Interviewer: The target is a DUF1508 domain-containing protein, with this sequence: MNPVAYKGFAITPRTFQIHGSGRWTLDLLIGRNRRLRAFSGPNTYSTQEAAIIGCCEFGRRIIDGQVQHYPVDDLP

The starting minibinder is: MSIYLDERLKRELIEAFKRIAREEGVDSPELRSFLRTVEYIVYESIFLESVLRQLEIQYEYLDDPDVKRVLGRLINRIRRRLQ

Modelled complex:
Amino acid sequence: MNPVAYKGFAITPRTFQIHGSGRWTLDLLIGRNRRLRAFSGPNTYSTQEAAIIGCCEFGRRIIDGQVQHYPVDDLP
Amino acid sequence: MSIYLDERLKRELIEAFKRIAREEGVDSPELRSFLRTVEYIVYESIFLESVLRQLEIQYEYLDDPDVKRVLGRLINRIRRRLQ
Repeated sequence: MNPVAYKGFAITPRTFQIHGSGRWTLDLLIGRNRRLRAFSGPNTYSTQEAAIIGCCEFGRRIIDGQVQHYPVDDLP
Repeated sequence: MSIYLDERLKRELIEAFKRIAREEGVDSPELRSFLRTVEYIVYESIFLESVLRQLEIQYEYLDDPDVKRVLGRLINRIRRRLQ
């Protein structure tokens, strides 16, 4: 999946399909300066496309500091 | 807690799942189908913690009790390694 640039970070969706359900997970990488951190959330989505959009939205929220307990201060 | 998944560790996780299945006496089409999902998660992940979280989600949605039993043992093994 192609990364999306946001405020100097790269957000890469990493959604997986849940076996037998057809739903897709919220999973992503956020990177800057050749360092990566993985994040996941409780949401699932009915399509891969919706999951990709959701990953990007969640990634932007993490970078903006709008998601409790997901700081990015260890990414230089 | 962030353990990088190199190719050796990826193979170890898959073989552990298969060994657990043999130990539990589970050899079904359902298990073989689910093994493909485990392989995809393991080989596409960068960190062991990501594999754990994805397998825990899979566990929540599984209906087959034999497959859940095998997966649960793999999950517990991964949790211990991340301690």

Designer: All the structures and binding outcomes we discuss are computed predictions, not measurements.

Interviewer: Explain what the binder mutations S33T, F34T and T37L do to binding.

Designer: They severely impair predicted binding. All three sit in helix 2 near the target's H19: S33 grazes it, F34 rests against it, and T37 both touches it and hydrogen-bonds to it. The variant cannot be placed reliably on the target. Losing the ring at 34 or the hydroxyl at 37 could be responsible, but their effects aren't separated.

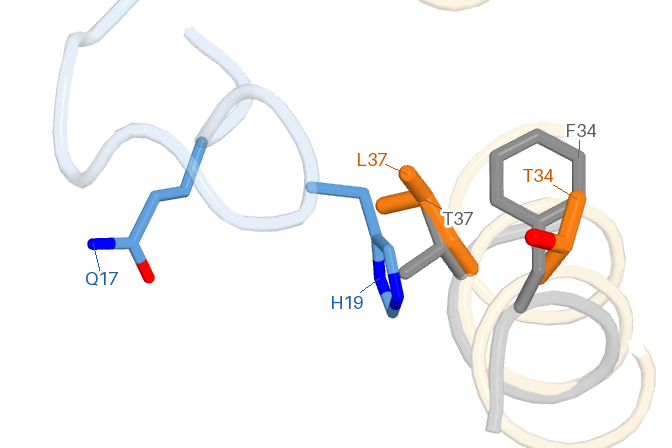
T37L and F34T near target Q17 and H19, overlaid on the earlier pose, with old side chains gray, new ones orange and target residues blue. Each close-up shows one of several predicted models, with close polar atoms joined by dashes; the text goes by what most predictions agree on, which may be fewer bonds.

Interviewer: Y61V on the starting design: good idea or bad idea for binding?

Designer: Bad idea; predicted binding drops sharply. Y61, in helix 3, lies against the target's I18, and with valine no dependable binding arrangement emerges. Valine is hydrophobic too, but probably too short to cover I18 as the ring does.

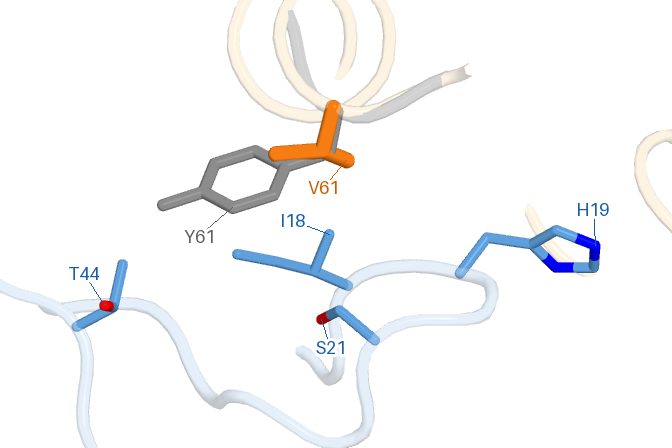
Y61V overlaid on the earlier pose, with target I18, H19, S21 and T44.

Interviewer: Gain, loss or no change from S45D?

Designer: A large predicted loss, so the starting design remains the running best. This loop serine only brushes the target's R14 and F16, yet aspartate leaves the binder's placement uncertain. An acid near an arginine might look attractive, and these light contacts don't explain the result.

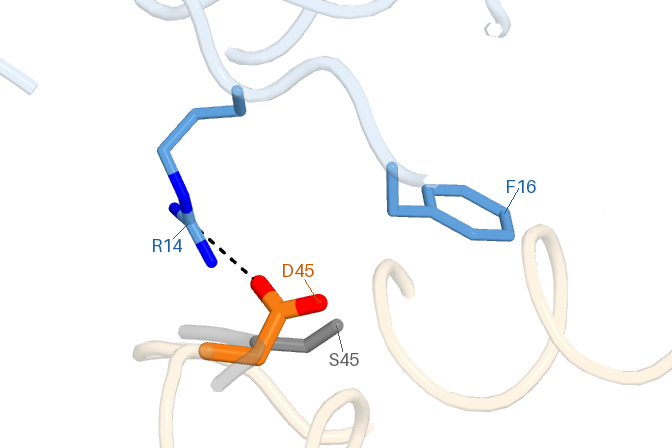
S45D beside target R14 and F16.

Interviewer: After Y40K, does binding to the target go down?

Designer: No, it is predicted to go up, and this variant becomes the running best. Y40 in helix 2 leans on the target's F16, whereas lysine hardly reaches it. The binder's Q54 also loses its hydrogen bond to target D27. The contacts therefore offer no clear reason for the gain.

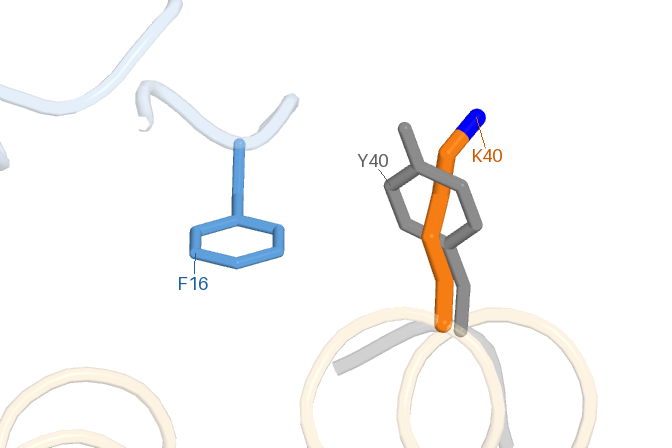
Y40K beside target F16.

Interviewer: If we add M1N, Q58N and P65K, do we lose affinity?

Designer: Yes, predicted affinity falls steeply, with no trustworthy bound structure. The binder's M1 and P65 have no lasting contact with the target. Q58, in helix 3, touches target I18 and hydrogen-bonds to the backbone of Q17 and H19. That makes its shortening the natural suspect, though this variant doesn't isolate it.

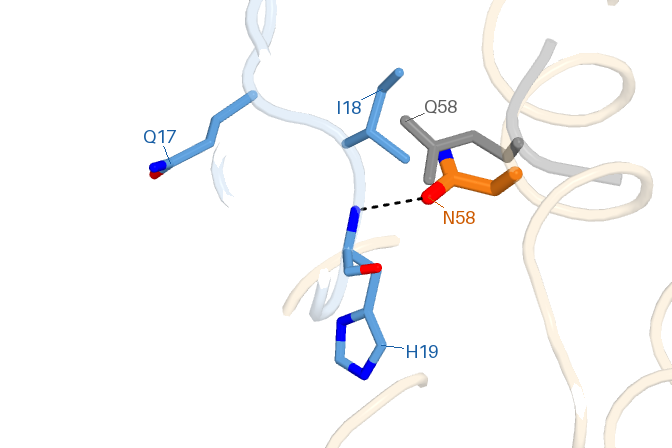
Q58N with target Q17, I18 and H19.

Interviewer: What are E44R, S45A and F47D likely to do to binding?

Designer: Likely diminish it greatly, and the modelled binder shifts position. Like the glutamate before it, R44 touches target F16 and hydrogen-bonds through its backbone to target R14. It adds a bond to R14's backbone, but brings positive charges together. A45 loses serine's faint contacts, and D47 gives up phenylalanine's packing against target L29, L36, R37 and A38.

Elsewhere, some contacts form, including binder Q54's bond to target D27, and others break, including binder Q58's bond to target Q17. Repulsion and lost hydrophobic packing plausibly outweigh the additions.

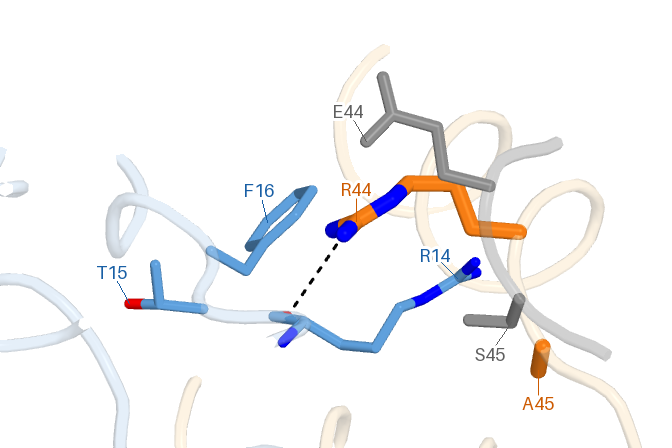
E44R and S45A with target R14, T15 and F16.

Interviewer: Explain what F34L, E44K and F47Y do to the running best.

Designer: They badly weaken predicted binding, leaving no reliable docking. Beforehand, binder F34 meets target H19, E44 meets target F16, and F47 covers the target's strand patch around L29 and L36. Lysine may repel the target's R14, and tyrosine's hydroxyl may suit that patch poorly, but losing the ring at 34 could matter too.

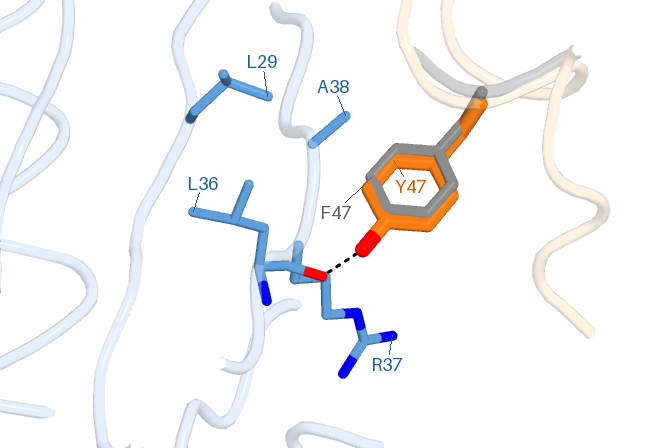
F47Y with target L29, L36, R37 and A38.

Interviewer: Q58N by itself: good idea or bad idea?

Designer: Bad idea here; computed binding drops a long way, and the complex becomes uncertain. Asparagine keeps glutamine's amide but is one carbon shorter, so in this version of the binder it may struggle to reach the backbone of target Q17 and H19. The running best still carries only Y40K.

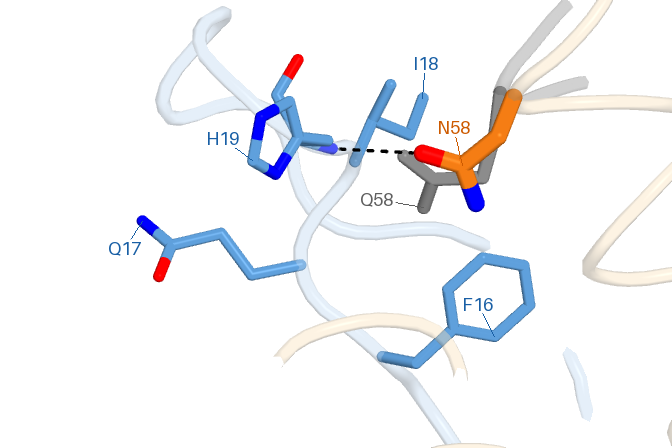
Q58N with target F16, Q17, I18 and H19.

Interviewer: Gain, loss or no change from M1N, Y43R and I46V?

Designer: A predicted gain, and all three join Y40K in the running best. Binder positions 1 and 43 make no persistent target contact before or after, while V46 skims the target's L29 and L36 much as isoleucine does. The contacts don't account for the improvement, and no single mutation can take the credit.

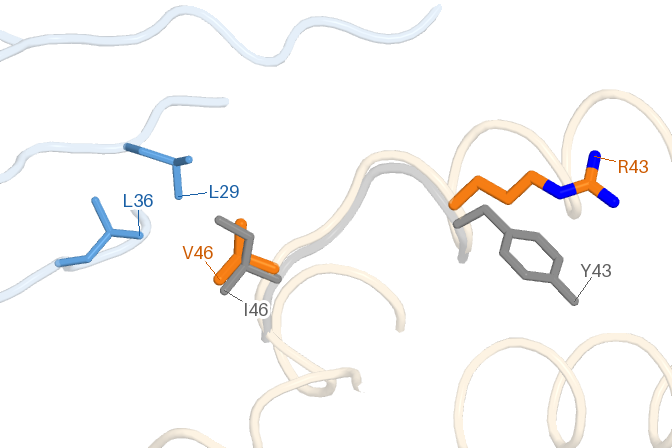
I46V and Y43R with target L29 and L36.

Interviewer: After L55F, Q58N and R77E, does binding go down?

Designer: No, modelled binding goes up instead, and all three are carried forward. Binder positions 55 and 77 have no steady hold on the target in either form. Compared with glutamine, N58 loses the bond to target Q17's backbone, keeps the bond to H19's backbone and gains packing against I18. The binder's R53 now lies against target D27, forms a salt bridge with it and hydrogen-bonds to the backbone of target G41, while binder S33 loses a hydrogen bond to target H19.

Since Q58N alone is harmful in the earlier design, its effect seems to depend on the surrounding sequence. Perhaps the other mutations let helix 3 settle where the shorter amide can reach, but asparagine itself need not be the source of the gain.

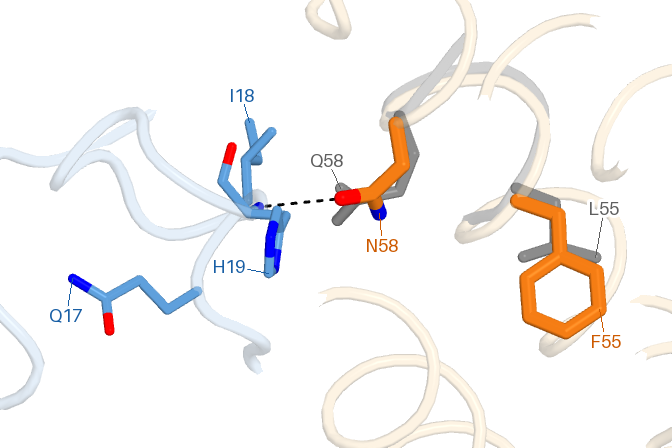
Q58N and L55F with target Q17, I18 and H19.

Interviewer: If we make S33A, I41F and S45Q, do we lose affinity?

Designer: Yes, expected affinity falls heavily, and the binder has no well-defined placement. I41 in helix 2 presses on the target's F16, while S33 and S45 lightly touch target H19 and F16, respectively. Larger side chains at 41 and 45 may crowd F16, although the mutations can't be judged separately.

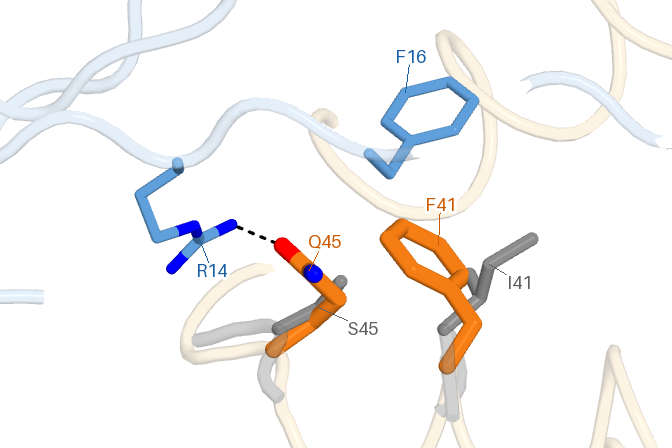
I41F and S45Q with target R14 and F16.

Interviewer: What are L13I, R19E and K40Y likely to do?

Designer: Likely diminish binding a great deal; the prediction gives no convincing complex. L13 and R19, in helix 1, don't engage the target, and K40 only grazes its F16. Restoring tyrosine undoes an earlier gain, which fits this loss, but the helix 1 mutations might also disturb the binder's fold.

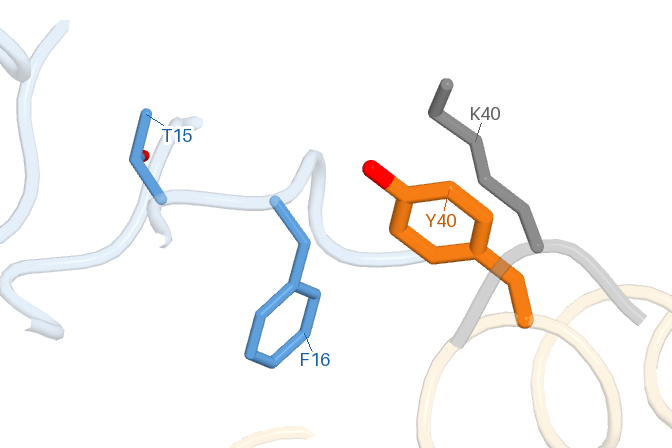
K40Y with target T15 and F16.

Interviewer: Explain what S33Q, E44D and R53Y do to binding.

Designer: They strongly impair it in the prediction, leaving the docking unresolved. Tyrosine lacks the charge behind binder R53's salt bridge to target D27, a plausible cause. Aspartate also shortens the side chain resting on target F16, and glutamine adds bulk near target H19, so the blame may be shared.

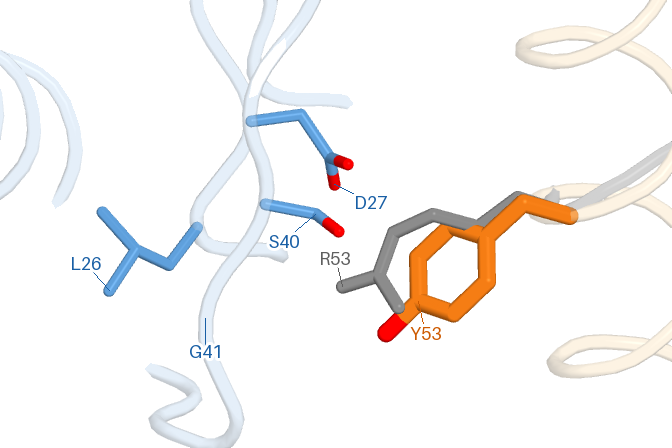
R53Y overlaid on the earlier pose, with target L26, D27, S40 and G41.

Interviewer: I41V, I57L and Y61L: good idea or bad idea?

Designer: Bad idea; predicted binding drops sharply, with no secure fit. In the running best, I41 meets target F16, I57 meets target I18 and T25, and Y61 meets target I18 and S21. The replacements are all hydrophobic, which suggests that size and shape matter as well. Losing the ring at 61 echoes Y61V, though it isn't isolated here.

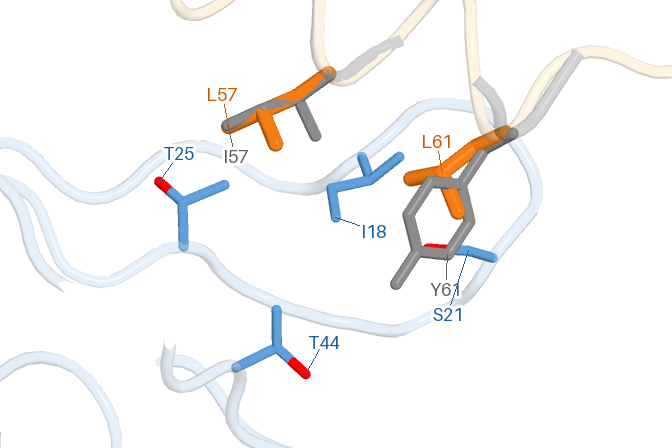
Y61L and I57L overlaid on the earlier pose, with target I18, S21, T25 and T44.

Interviewer: Gain, loss or no change from R36D, N58D and P65R?

Designer: A large computed loss, without a dependable bound arrangement. The binder's R36 and P65 make no sustained target contact, but N58 touches target I18 and bonds to H19's backbone. Aspartate is similar in size, yet charged and unable to donate a hydrogen bond as the amide can. That may spoil the contact, though the other mutations could contribute.

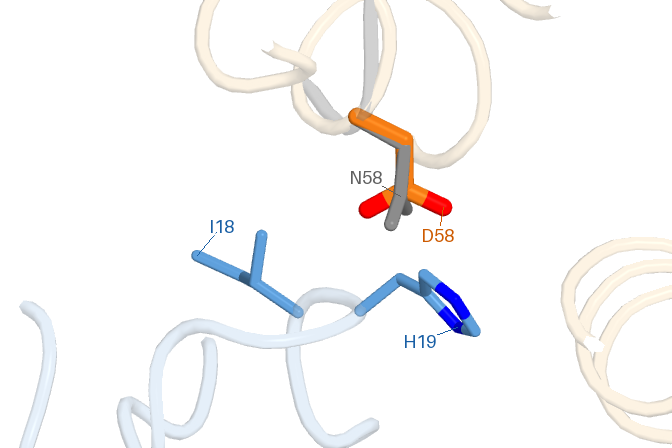
N58D overlaid on the earlier pose, with target I18 and H19.

Interviewer: After R36G, does binding go down?

Designer: Yes, predicted binding goes far down, so the running best stands. Neither arginine nor glycine holds on to the target, so contacts don't explain it. Glycine's flexibility may destabilize helix 2, which carries the binder's F34, T37 and I41.

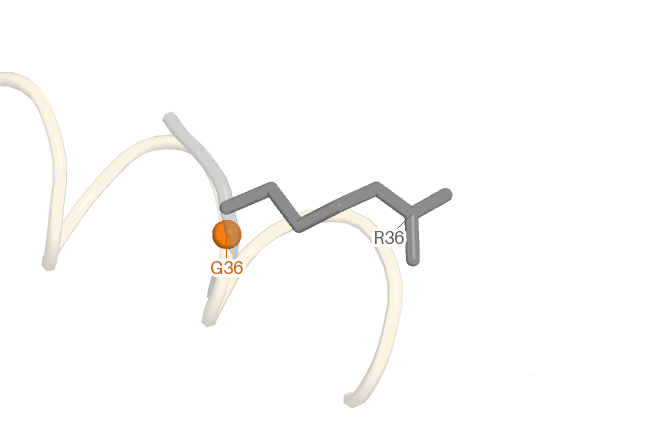
R36G, with no target residue close enough to be drawn.

Interviewer: Which design is best overall?

Designer: The one carrying M1N, Y40K, Y43R, I46V, L55F, Q58N and R77E. It is predicted to bind far better than the start, and its interface is modelled with confidence.

Its sequence is: NSIYLDERLKRELIEAFKRIAREEGVDSPELRSFLRTVEKIVRESVFLESVLRQFEINYEYLDDPDVKRVLGRLINEIRRRLQ

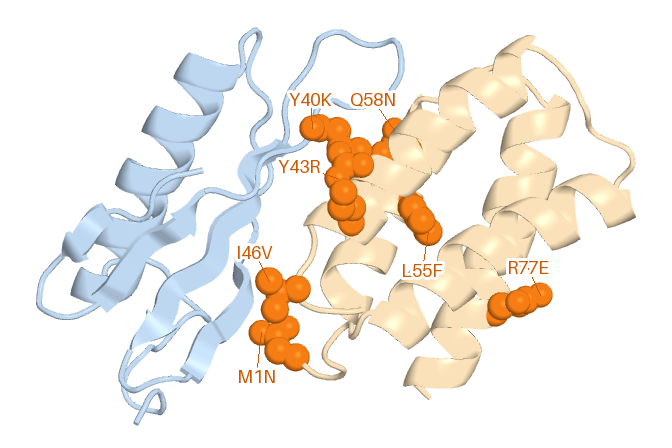
The final complex, with the target pale blue, the binder pale orange and side chains that differ from the start as orange spheres.

Interviewer: What does this target want from a binder?

Designer: The predictions favor a close fit around the target's F16, I18 and H19 loop. On the binder, that means aromatic F34 and hydroxyl-bearing T37 against H19; I41, E44 and Q54 against F16; and branched I57 with aromatic Y61 against I18. Nearby, the binder's F47 lays a hydrophobic ring on target L29, L36 and A38.

For polar contacts, they favor positively charged R53 and the Q54 amide facing target D27, plus a neutral amide at binder position 58 for the backbone of target H19, its workable length depending on the surrounding sequence. Lysine is preferred to tyrosine at binder position 40, despite making less contact.

They argue against valine at binder position 61, aspartate at 45 and glycine at 36. Less certainly, because those mutations come in groups, they also discourage positive charge at 44, acids at 47 or 58, removing the charge at 53, and reshaping the side chains that fit around the target's loop.